Mutating a minibinder against a Pseudomonas phage replication protein

The target is a phage replication protein from Pseudomonas.

Target sequence: MARARNIKPGFFKNEMLAELAAFDRLLFIGLWCLADREGRIEDRPKRIKMELFPCDDYQVEQGLTALEKAGFIERFAVAGWAVIEVLNFTKHQNPHGTEKDGALPDRHGELTVHERKKNGYVTGSKRKVHVNPLVDKVNPPMENALIHRFTDSPIPDS

Starting binder sequence: GPPPRDPDDFDDLSDEEFREYQRALEAGGLDELERYLAEVQPDWSPDDIRVMAFYIRVRARRAAQ

Folding the sequences together gives this model.
């Protein structure tokens, strides 16, 4: 399920972003909305095109390449996942304390698991758990809309 | 009905396939389209179904203009 994210005025004043094509900048904003709380999105350019640009003749792969060259995202494959990570996401976005953990690993093959109070709010402590491709890919955690698999109910806003 | 497809391989929908999804959308909106997609695409995740239903709706709207 896509999430609401903030656009700060500094976005439009960033010289590296200003040099990108307008659709590449819109893609970047769209990736924030698709990302889990760690800033990770499944690297499926055709899926991203369908979700963000259904009526545009926009080459999402070219936009992803431009964003990576400019240093705003990182793309990697690990343990059978293809992942886009928005760099410095948690420094620029403030995910709500009840936003559930993401289902996508980091480049070392590790999921981020937040410690949580009884009310579901994060405590500020987190740990890394190495993924098991045979289990975690079949039964992903529920928070990321692009990787939210069939084992659980649809995202409420859908 | 429409043949099974990989959720990442939808850019070659035939006119006949599109019309079948369009008829489901006309019969009962997004709820009926998602139900029909789940029926004919049994291996798709709920998220794949939701994204494709959105895509088909936007395309159908464009075609009506």
């Amino acid at each position: 399920m896509a999430r609401a994210r903030n656009i700060k005025p500094g976005f439009f004043k960033n010289e590296m972003l200003a040099e990108l094509a307008a659709f590449d900048r819109l893609l970047f904003i769209g990736l924030w909305c698709l990302a889990d709380r760690e800033g990770r999105i499944e690297d499926r350019p055709k899926r991203i095109k369908m979700e963000l640009f259904p009526c545009d003749d926009y080459q999402v792969e070219q936009g992803l390449t431009a964003l990576e060259k400019a240093g705003f995202i990182e793309r990697f494959a690990v343990a059978g996942w293809a992942v886009i990570e928005v760099l410095n996401f948690t420094k620029h976005q403030n995910p709500h304390g009840t936003e559930k953990d993401g289902a996508l690993p980091d480049r070392h093959g590790e999921l981020t698991v937040h410690e949580r109070k009884k009310n579901g709010y994060v405590t500020g402590s987190k740990r890394k758990v190495h993924v098991n491709p045979l289990v975690d890919k079949v039964n992903p955690p529920m928070e990321n809309a692009l990787i939210h698999r069939f084992t659980d109910s649809p995202i409420p806003d859908s | 009905g429409p043949p099974p497809r990989d959720p990442d391989d939808f850019d070659d929908l035939s006119d006949e396939e599109f019309r079948e999804y369009q008829r489901a959308l006309e019969a009962g909106g997004l709820d009926e389209l998602e139900r029909y997609l789940a029926e004919v695409q049994p291996d798709w995740s709920p998220d794949d179904i939701r994204v494709m239903a959105f895509y088909i709706r936007v395309r159908a709207r464009r075609a009506a203009q």

All structures and binding effects here are model predictions, and experiments might show something different.

Step 1 makes R50→F in the binder's third helix, and predicted binding is reduced. R50 only grazes target M1, yet with phenylalanine the model cannot place the binder reliably. Trading a flexible, charged side chain for a rigid ring may be unfavorable here, though so faint a contact explains little. The starting design remains the template, meaning the best design so far, on which the next step is built.

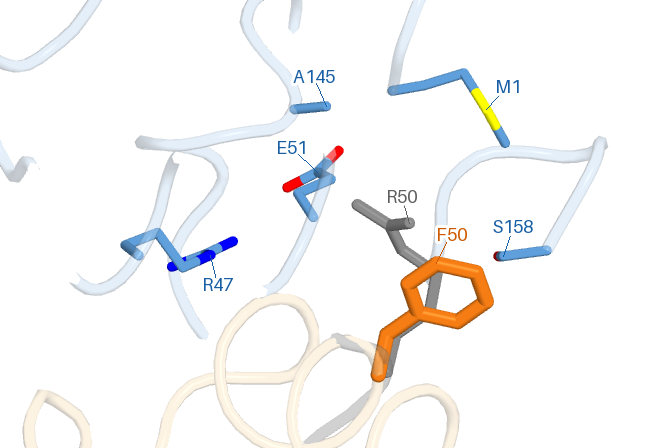
R50→F overlaid on the earlier pose near target M1, R47 and E51, with the old side chain gray, the new one orange and target residues blue. Only one of the repeated predictions is pictured each time, with dashes for its possible hydrogen bonds; a bond that most other predictions lack is treated as absent in the text.

Step 2 combines D47→S + R50→Q + F54→W + R62→H, all in helix 3. Predicted binding is greatly improved. Binder D47 only brushes target R47 and L146, whereas serine donates or accepts hydrogen bonds and forms one with that arginine. F54 rests against target P54, and the larger tryptophan keeps this contact while reaching target E51 and I155. Q50 has no lasting contact, and H62 lies against target C55 as the arginine did. The binder repositions, with its V58 leaving target C55. The hydrogen bond and broader ring are plausible contributors, but no single mutation can be credited. All four enter the template.

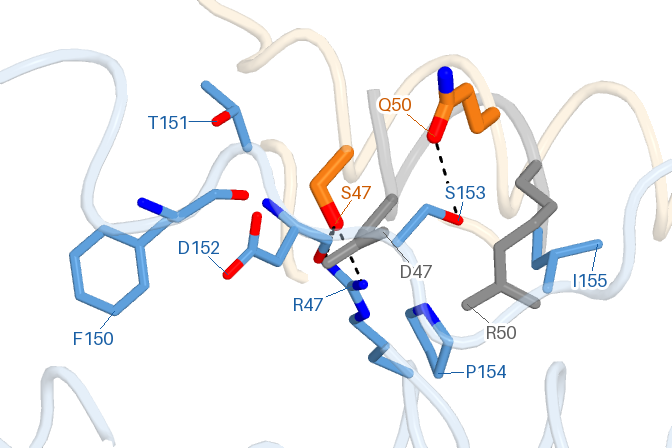
D47→S + R50→Q with target R47 and F150 through I155.

Step 3 tries D8→N + D9→E + F10→Y in the binder's N-terminal loop, together with Y55→K in helix 3, and predicted binding is sharply reduced. No dependable complex emerges. In the template, D8 forms a salt bridge with target R44, F10 leans on target M50, Y55 covers target M50 and P54, and D9 has no regular partner. Removing the charge at 8 and putting a charge in place of the ring at 55 could both be costly. The template stays as it is.

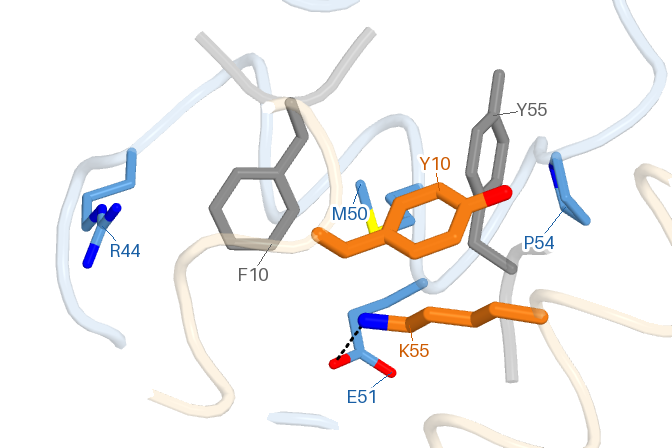
Y55→K + F10→Y beside target R44, M50, E51 and P54.

Step 4 is D48→E in helix 3. Predicted binding is strongly reduced. Binder D48 forms salt bridges with target R44 and R47, and with glutamate the binder's placement becomes uncertain. The charge is the same and the side chain is just one carbon longer, which suggests that these arginines need the carboxylate at a particular distance from the helix. Aspartate stays.

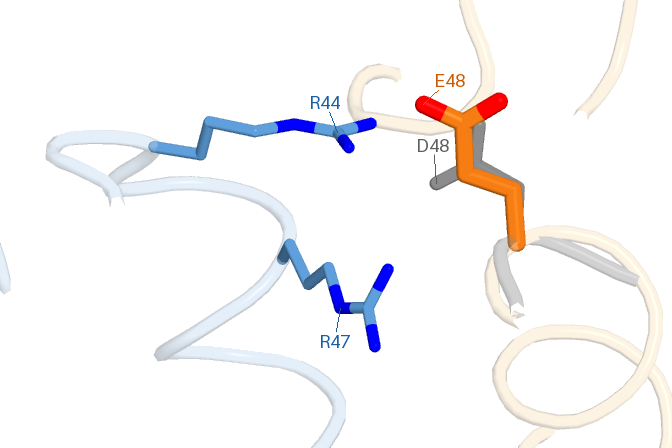
D48→E superimposed on the earlier pose, with target R44 and R47.

In step 5, P3→I changes the N-terminal loop, and predicted binding is improved. Neither residue holds a persistent contact with the target in these models, so the interface offers no direct explanation. Replacing proline frees the backbone and might let the loop settle differently. I3 joins the template.

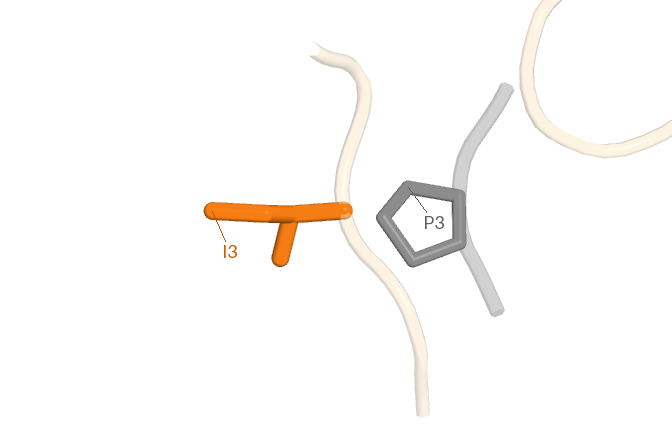
P3→I, with no target residue near enough to be drawn.

Step 6 makes D8→F in the same loop, and predicted binding is reduced. The aspartate's salt bridge to target R44 gives way to a ring lying against target R47 and M50. As the binder moves, its P4 meets target G80 and its D6 takes up a salt bridge with target R44, but its F10 loses target M50. In this setting the new contacts apparently do not repay the lost ones, and the mutation is set aside.

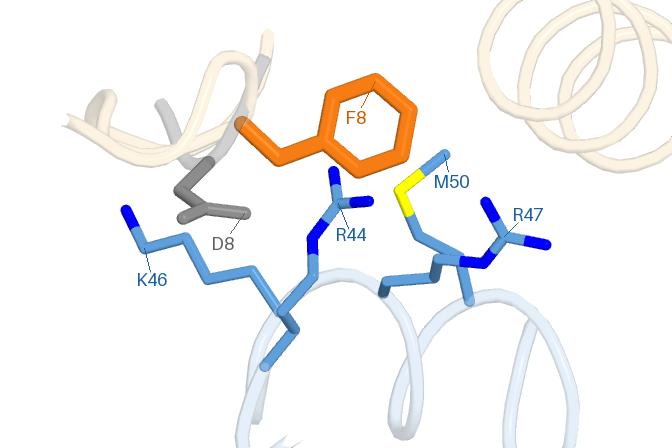
D8→F with target R44, K46, R47 and M50.

With V51→K in helix 3, step 7 leaves predicted binding greatly reduced. Binder V51 nestles against target E51 and I147. A lysine might seem a natural partner for the glutamate, but the model finds no convincing way to dock it. The site may have too little room for a long side chain, and target R47 brings a like charge nearby. The template keeps valine.

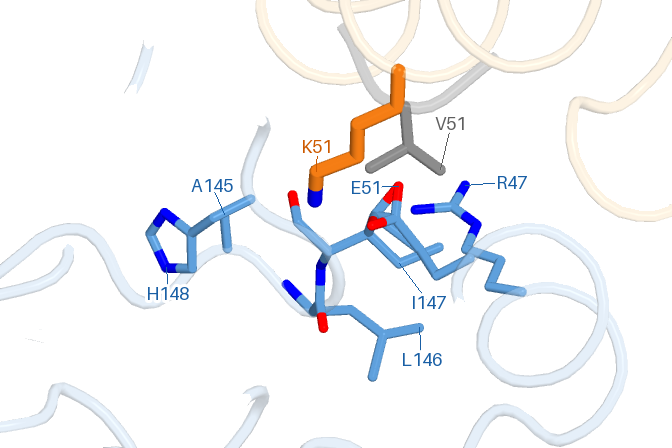
V51→K among target R47, E51 and A145 through H148.

Step 8 pairs D8→Q in the loop with S47→I + V51→E + R61→H in helix 3. Predicted binding is heavily reduced, and the complex is no longer well defined. Glutamine cannot retain binder D8's salt bridge to target R44, and the isoleucine side chain cannot make binder S47's hydrogen bond to target R47. Glutamate at 51 puts an acid where valine meets target E51 and I147. Binder R61 has no regular partner to lose. With several possible causes, the whole set is dropped.

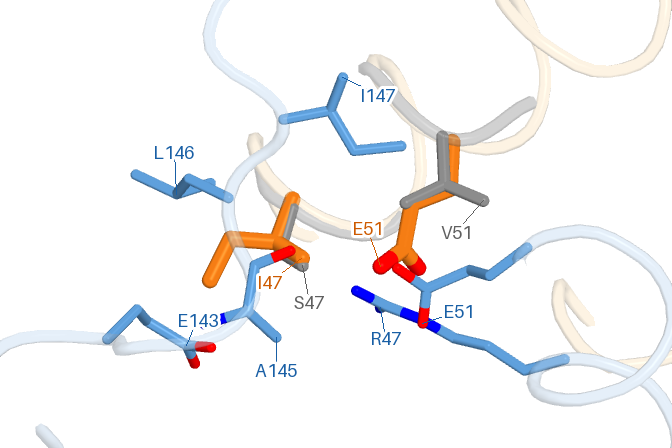
V51→E + S47→I overlaid on the earlier pose, near target R47, E51, L146 and I147.

Step 9 brings together D8→F in the loop, E26→A in helix 1 and M52→F in helix 3, and predicted binding is improved. F8 again exchanges the salt bridge with target R44 for contact with target R47 and M50. F52 sits against target M50 as the methionine did, now presenting a flat ring, while position 26 stays off the interface. Binder I3 gains target A77 and A82, binder D6 comes against target R44, and this time F10 does not lose target M50.

Since D8→F alone is unfavorable on the same template, the difference lies with E26→A, M52→F or both. One reading is that F52 completes an aromatic cluster around the target's methionine, though alanine could also help by stabilizing helix 1. All three are carried forward.

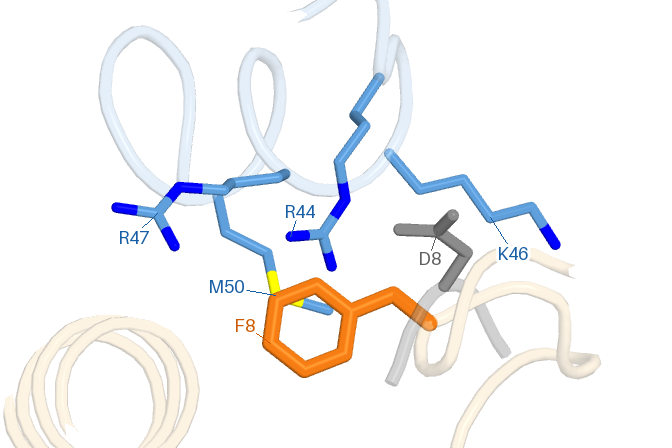
D8→F alongside target R44, K46, R47 and M50.

Step 10 tests Q50→V in helix 3. Predicted binding is reduced. In the current template, binder Q50 rests against target I147, whereas the shorter valine only skims target H148. The salt bridge between binder D9 and target K46 also disappears. Both valine and the earlier phenylalanine are nonpolar, so this position may suit a flexible, polar side chain. Q50 is retained.

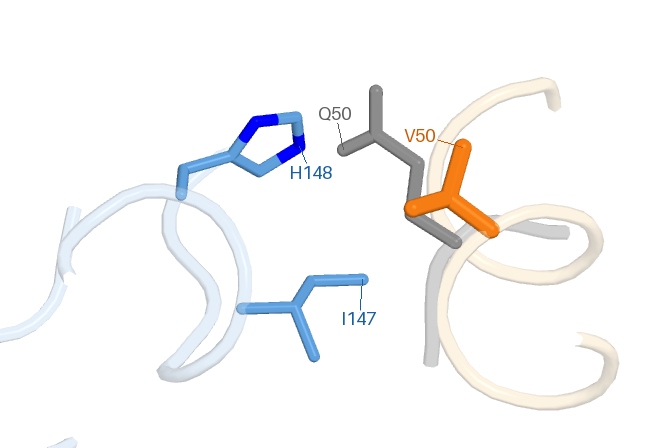
Q50→V next to target I147 and H148.

Step 11 places L30→K in helix 2, and predicted binding is reduced. The leucine makes no sustained contact with the target, while lysine reaches target T151, so an added contact need not be a gain. The contacts do not account for the decline, although leucine may help hold the binder's own helices together. It remains in the template.

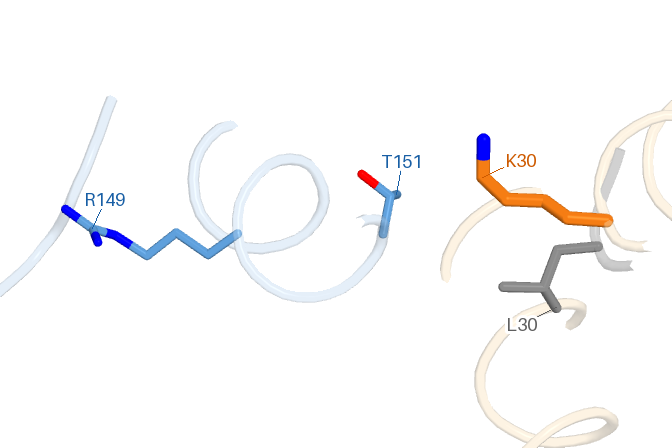
L30→K near target R149 and T151.

For step 12, P4→Q in the loop accompanies S47→D + V51→H + R59→V in helix 3. Predicted binding is severely reduced, with no trustworthy arrangement of the two chains. Each position has a partner in the template: binder P4 meets target G80, S47 hydrogen-bonds to target R47, V51 fits against target R47 and E51, and R59 lies along target C55. A bulky histidine at 51 could crowd its neighbors, but the effects cannot be separated. None of these mutations is kept.

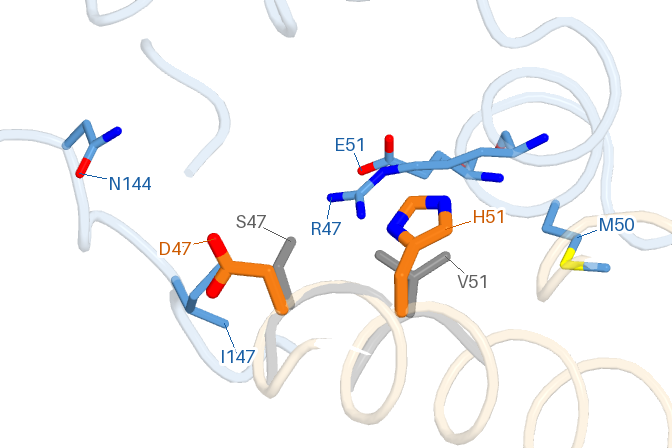
V51→H + S47→D placed on the earlier pose, with target R47, M50, E51 and I147.

Step 13 alters helix 3 with I49→V + Q50→R + W54→L + H62→R, and predicted binding is reduced. Leucine gives up the tryptophan's contacts with target E51 and P54, and R50 trades target I147 for a glancing touch on target T151. Position 49 stays out of contact. There are gains, as binder R62 adds a hydrogen bond to the backbone of target C55 and binder R61 forms a salt bridge with target D157. These polar links seem not to compensate for the lost packing, and the template stands.

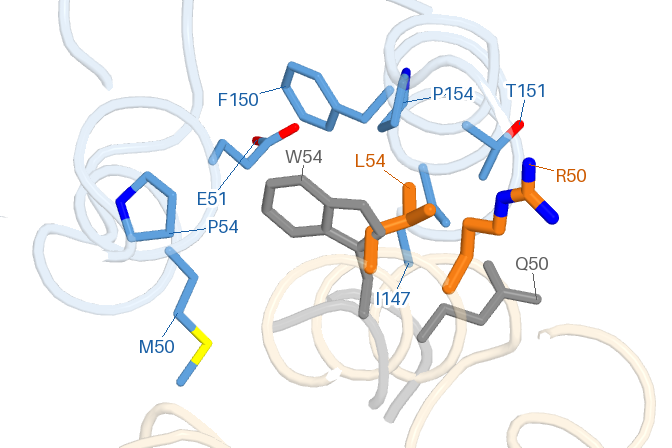
W54→L + Q50→R with target E51, P54, I147 and T151.

Step 14 introduces F8→Q in the loop and V51→R + Y55→F + R57→H in helix 3. Here predicted binding is greatly reduced, and the binder's position is unresolved. Glutamine removes the ring that meets target R47 and M50, while arginine brings bulk and positive charge to valine's place beside target R47 and E51. Binder Y55, which covers target M50 and P54, loses only its hydroxyl, and R57 has no stable partner. The first two changes look the more disruptive, though neither is isolated. The set is discarded.

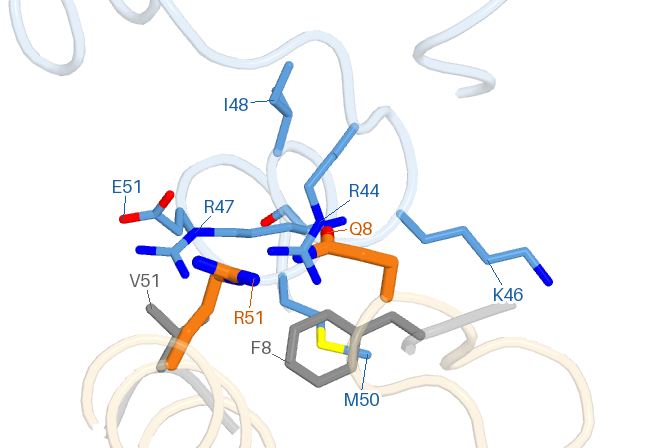
V51→R + F8→Q overlaid on the earlier pose, near target R44, R47, M50 and E51.

Step 15 consists of D31→E in helix 2 and Q50→T + V51→I + R57→Y in helix 3. Predicted binding is strongly reduced, and the model settles on no reliable complex. Binder D31 and R57 have no regular target partners. Threonine may be too short to reach target I147 as Q50 does, and isoleucine adds a carbon where V51 meets target R47 and E51. Every replacement tried at 51 is larger than valine, consistent with a tight space, but only lysine is tested alone. The template is unaltered.

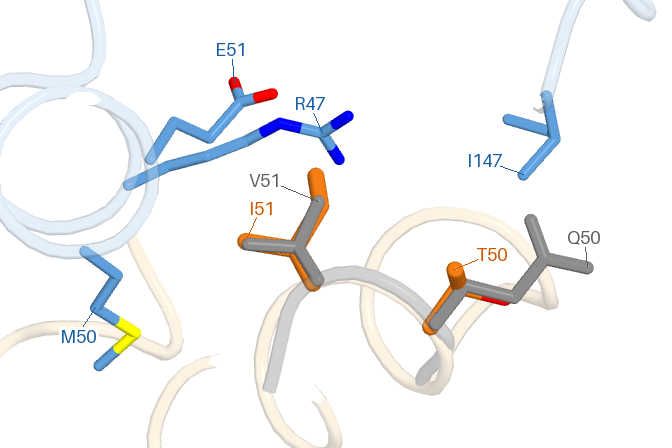
V51→I + Q50→T superimposed on the earlier pose, with target R47, M50, E51 and I147.

In step 16, I3→M + F8→Y in the loop and D48→S in helix 3 leave predicted binding much reduced. The docking is again uncertain. In the template, binder I3 fits against target A77, G80, W81 and A82, and F8 against target R47 and M50. Methionine is more flexible and tyrosine adds a polar hydroxyl, but the clearest chemical loss is D48's salt bridges to target R44 and R47. Alongside step 4, this suggests that both charge and length matter at 48. All three are rejected.

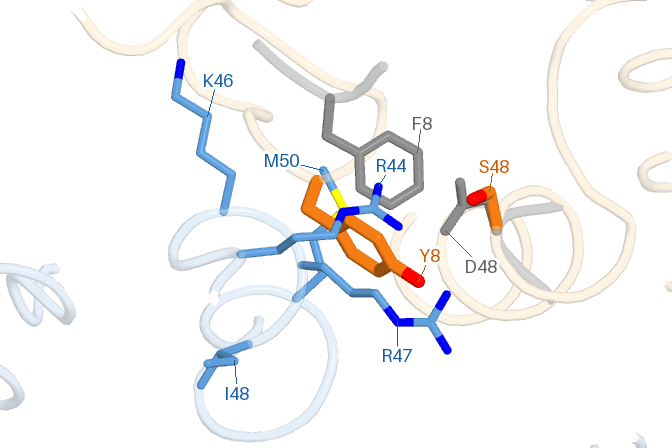
F8→Y + D48→S laid over the earlier pose, beside target R44, K46, R47 and M50.

Step 17 makes D6→Q in the loop. Predicted binding is reduced. Binder D6 lies against target R44 and forms a salt bridge with it, while neutral glutamine holds no lasting contact. The binder shifts, gaining a salt bridge from its D12 to target K46 but losing the contact between its I3 and target A82. The charge at 6 probably helps anchor the loop, and aspartate stays.

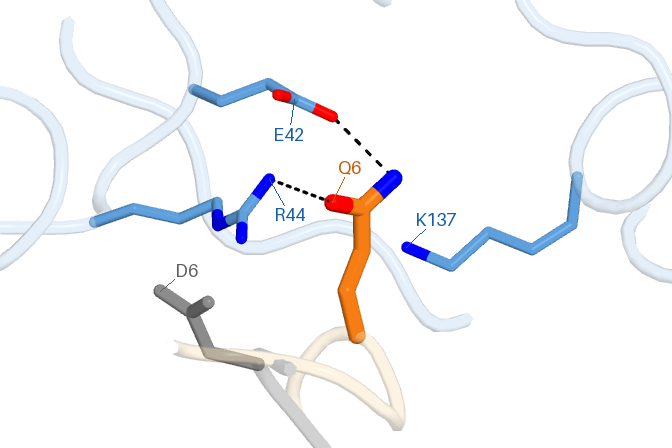
D6→Q with the old binder overlaid on the new pose, near target E42, R44 and K137.

Step 18 joins D31→E in helix 2 with Y55→M + R59→K in helix 3, and predicted binding is reduced. Position 31 remains out of contact. Methionine keeps the tyrosine's contact with target M50 but loses target P54. Lysine leaves the arginine's place at target C55 to touch target M50 and hydrogen-bond to the backbone of target P54. The binder reorients, bringing its F8 and D9 against target K46, while its I3 loses target A77 and A82 and its D6 loses close packing with target R44. Changes in a helix can apparently loosen the loop's hold too. These mutations are not adopted.

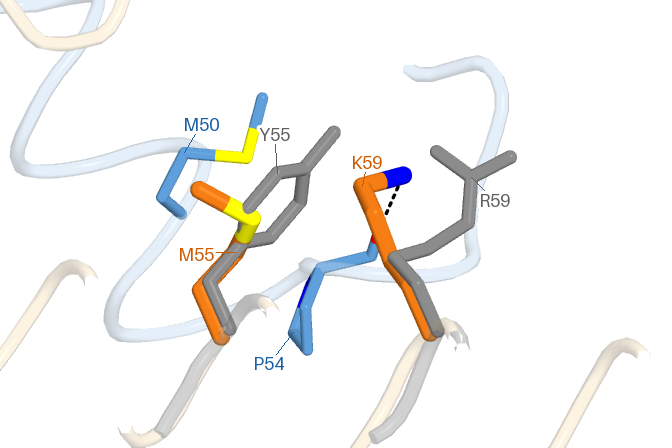
R59→K + Y55→M with the old binder overlaid on the new pose, beside target M50 and P54.

The best design overall is the template from step 9, carrying P3→I + D8→F + E26→A + D47→S + R50→Q + M52→F + F54→W + R62→H. Its interface is modelled with confidence, and its predicted binding is greatly improved over the start.

Final binder sequence: GPIPRDPFDFDDLSDEEFREYQRALAAGGLDELERYLAEVQPDWSPSDIQVFAWYIRVRARHAAQ

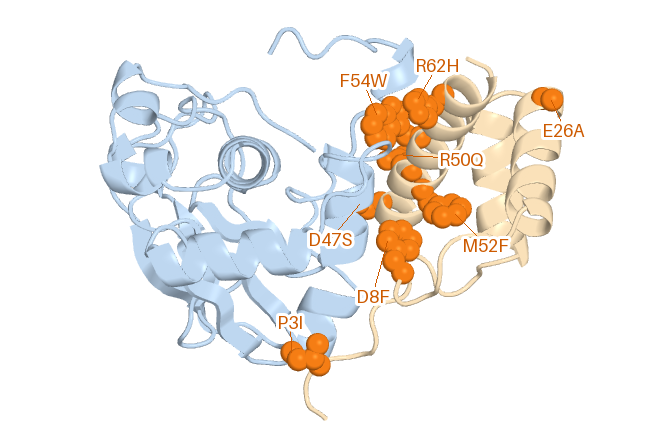
The whole final complex, with the target pale blue, the binder pale orange and side chains that differ from the start as orange spheres.

The predictions favor a binder that grips this target with helix 3 and the N-terminal loop together. The target's basic patch calls for acids: a short aspartate at binder 48 for target R44 and R47, with D6 facing target R44 and D9 facing target K46. Binder S47 adds a hydrogen bond to target R47. Around target M50 and P54, the favored design supplies aromatic rings, with F8, F10, F52 and Y55 at the methionine and W54 and Y55 at the proline. F8 is favored only in the company of A26 and F52.

The models also prefer a compact valine at binder 51, against target R47 and E51, and glutamine at 50, against target I147. At the edges, binder I3 and P4 cover the target's surface around G80, V58 meets target P54, and R59 and H62 flank target C55. The predictions argue against lengthening D48, neutralizing D6, putting nonpolar residues at 50 or replacing L30 with lysine. Enlarging V51 and removing the rings at 54 and 55 also look unfavorable, though much of that evidence comes from combined mutations.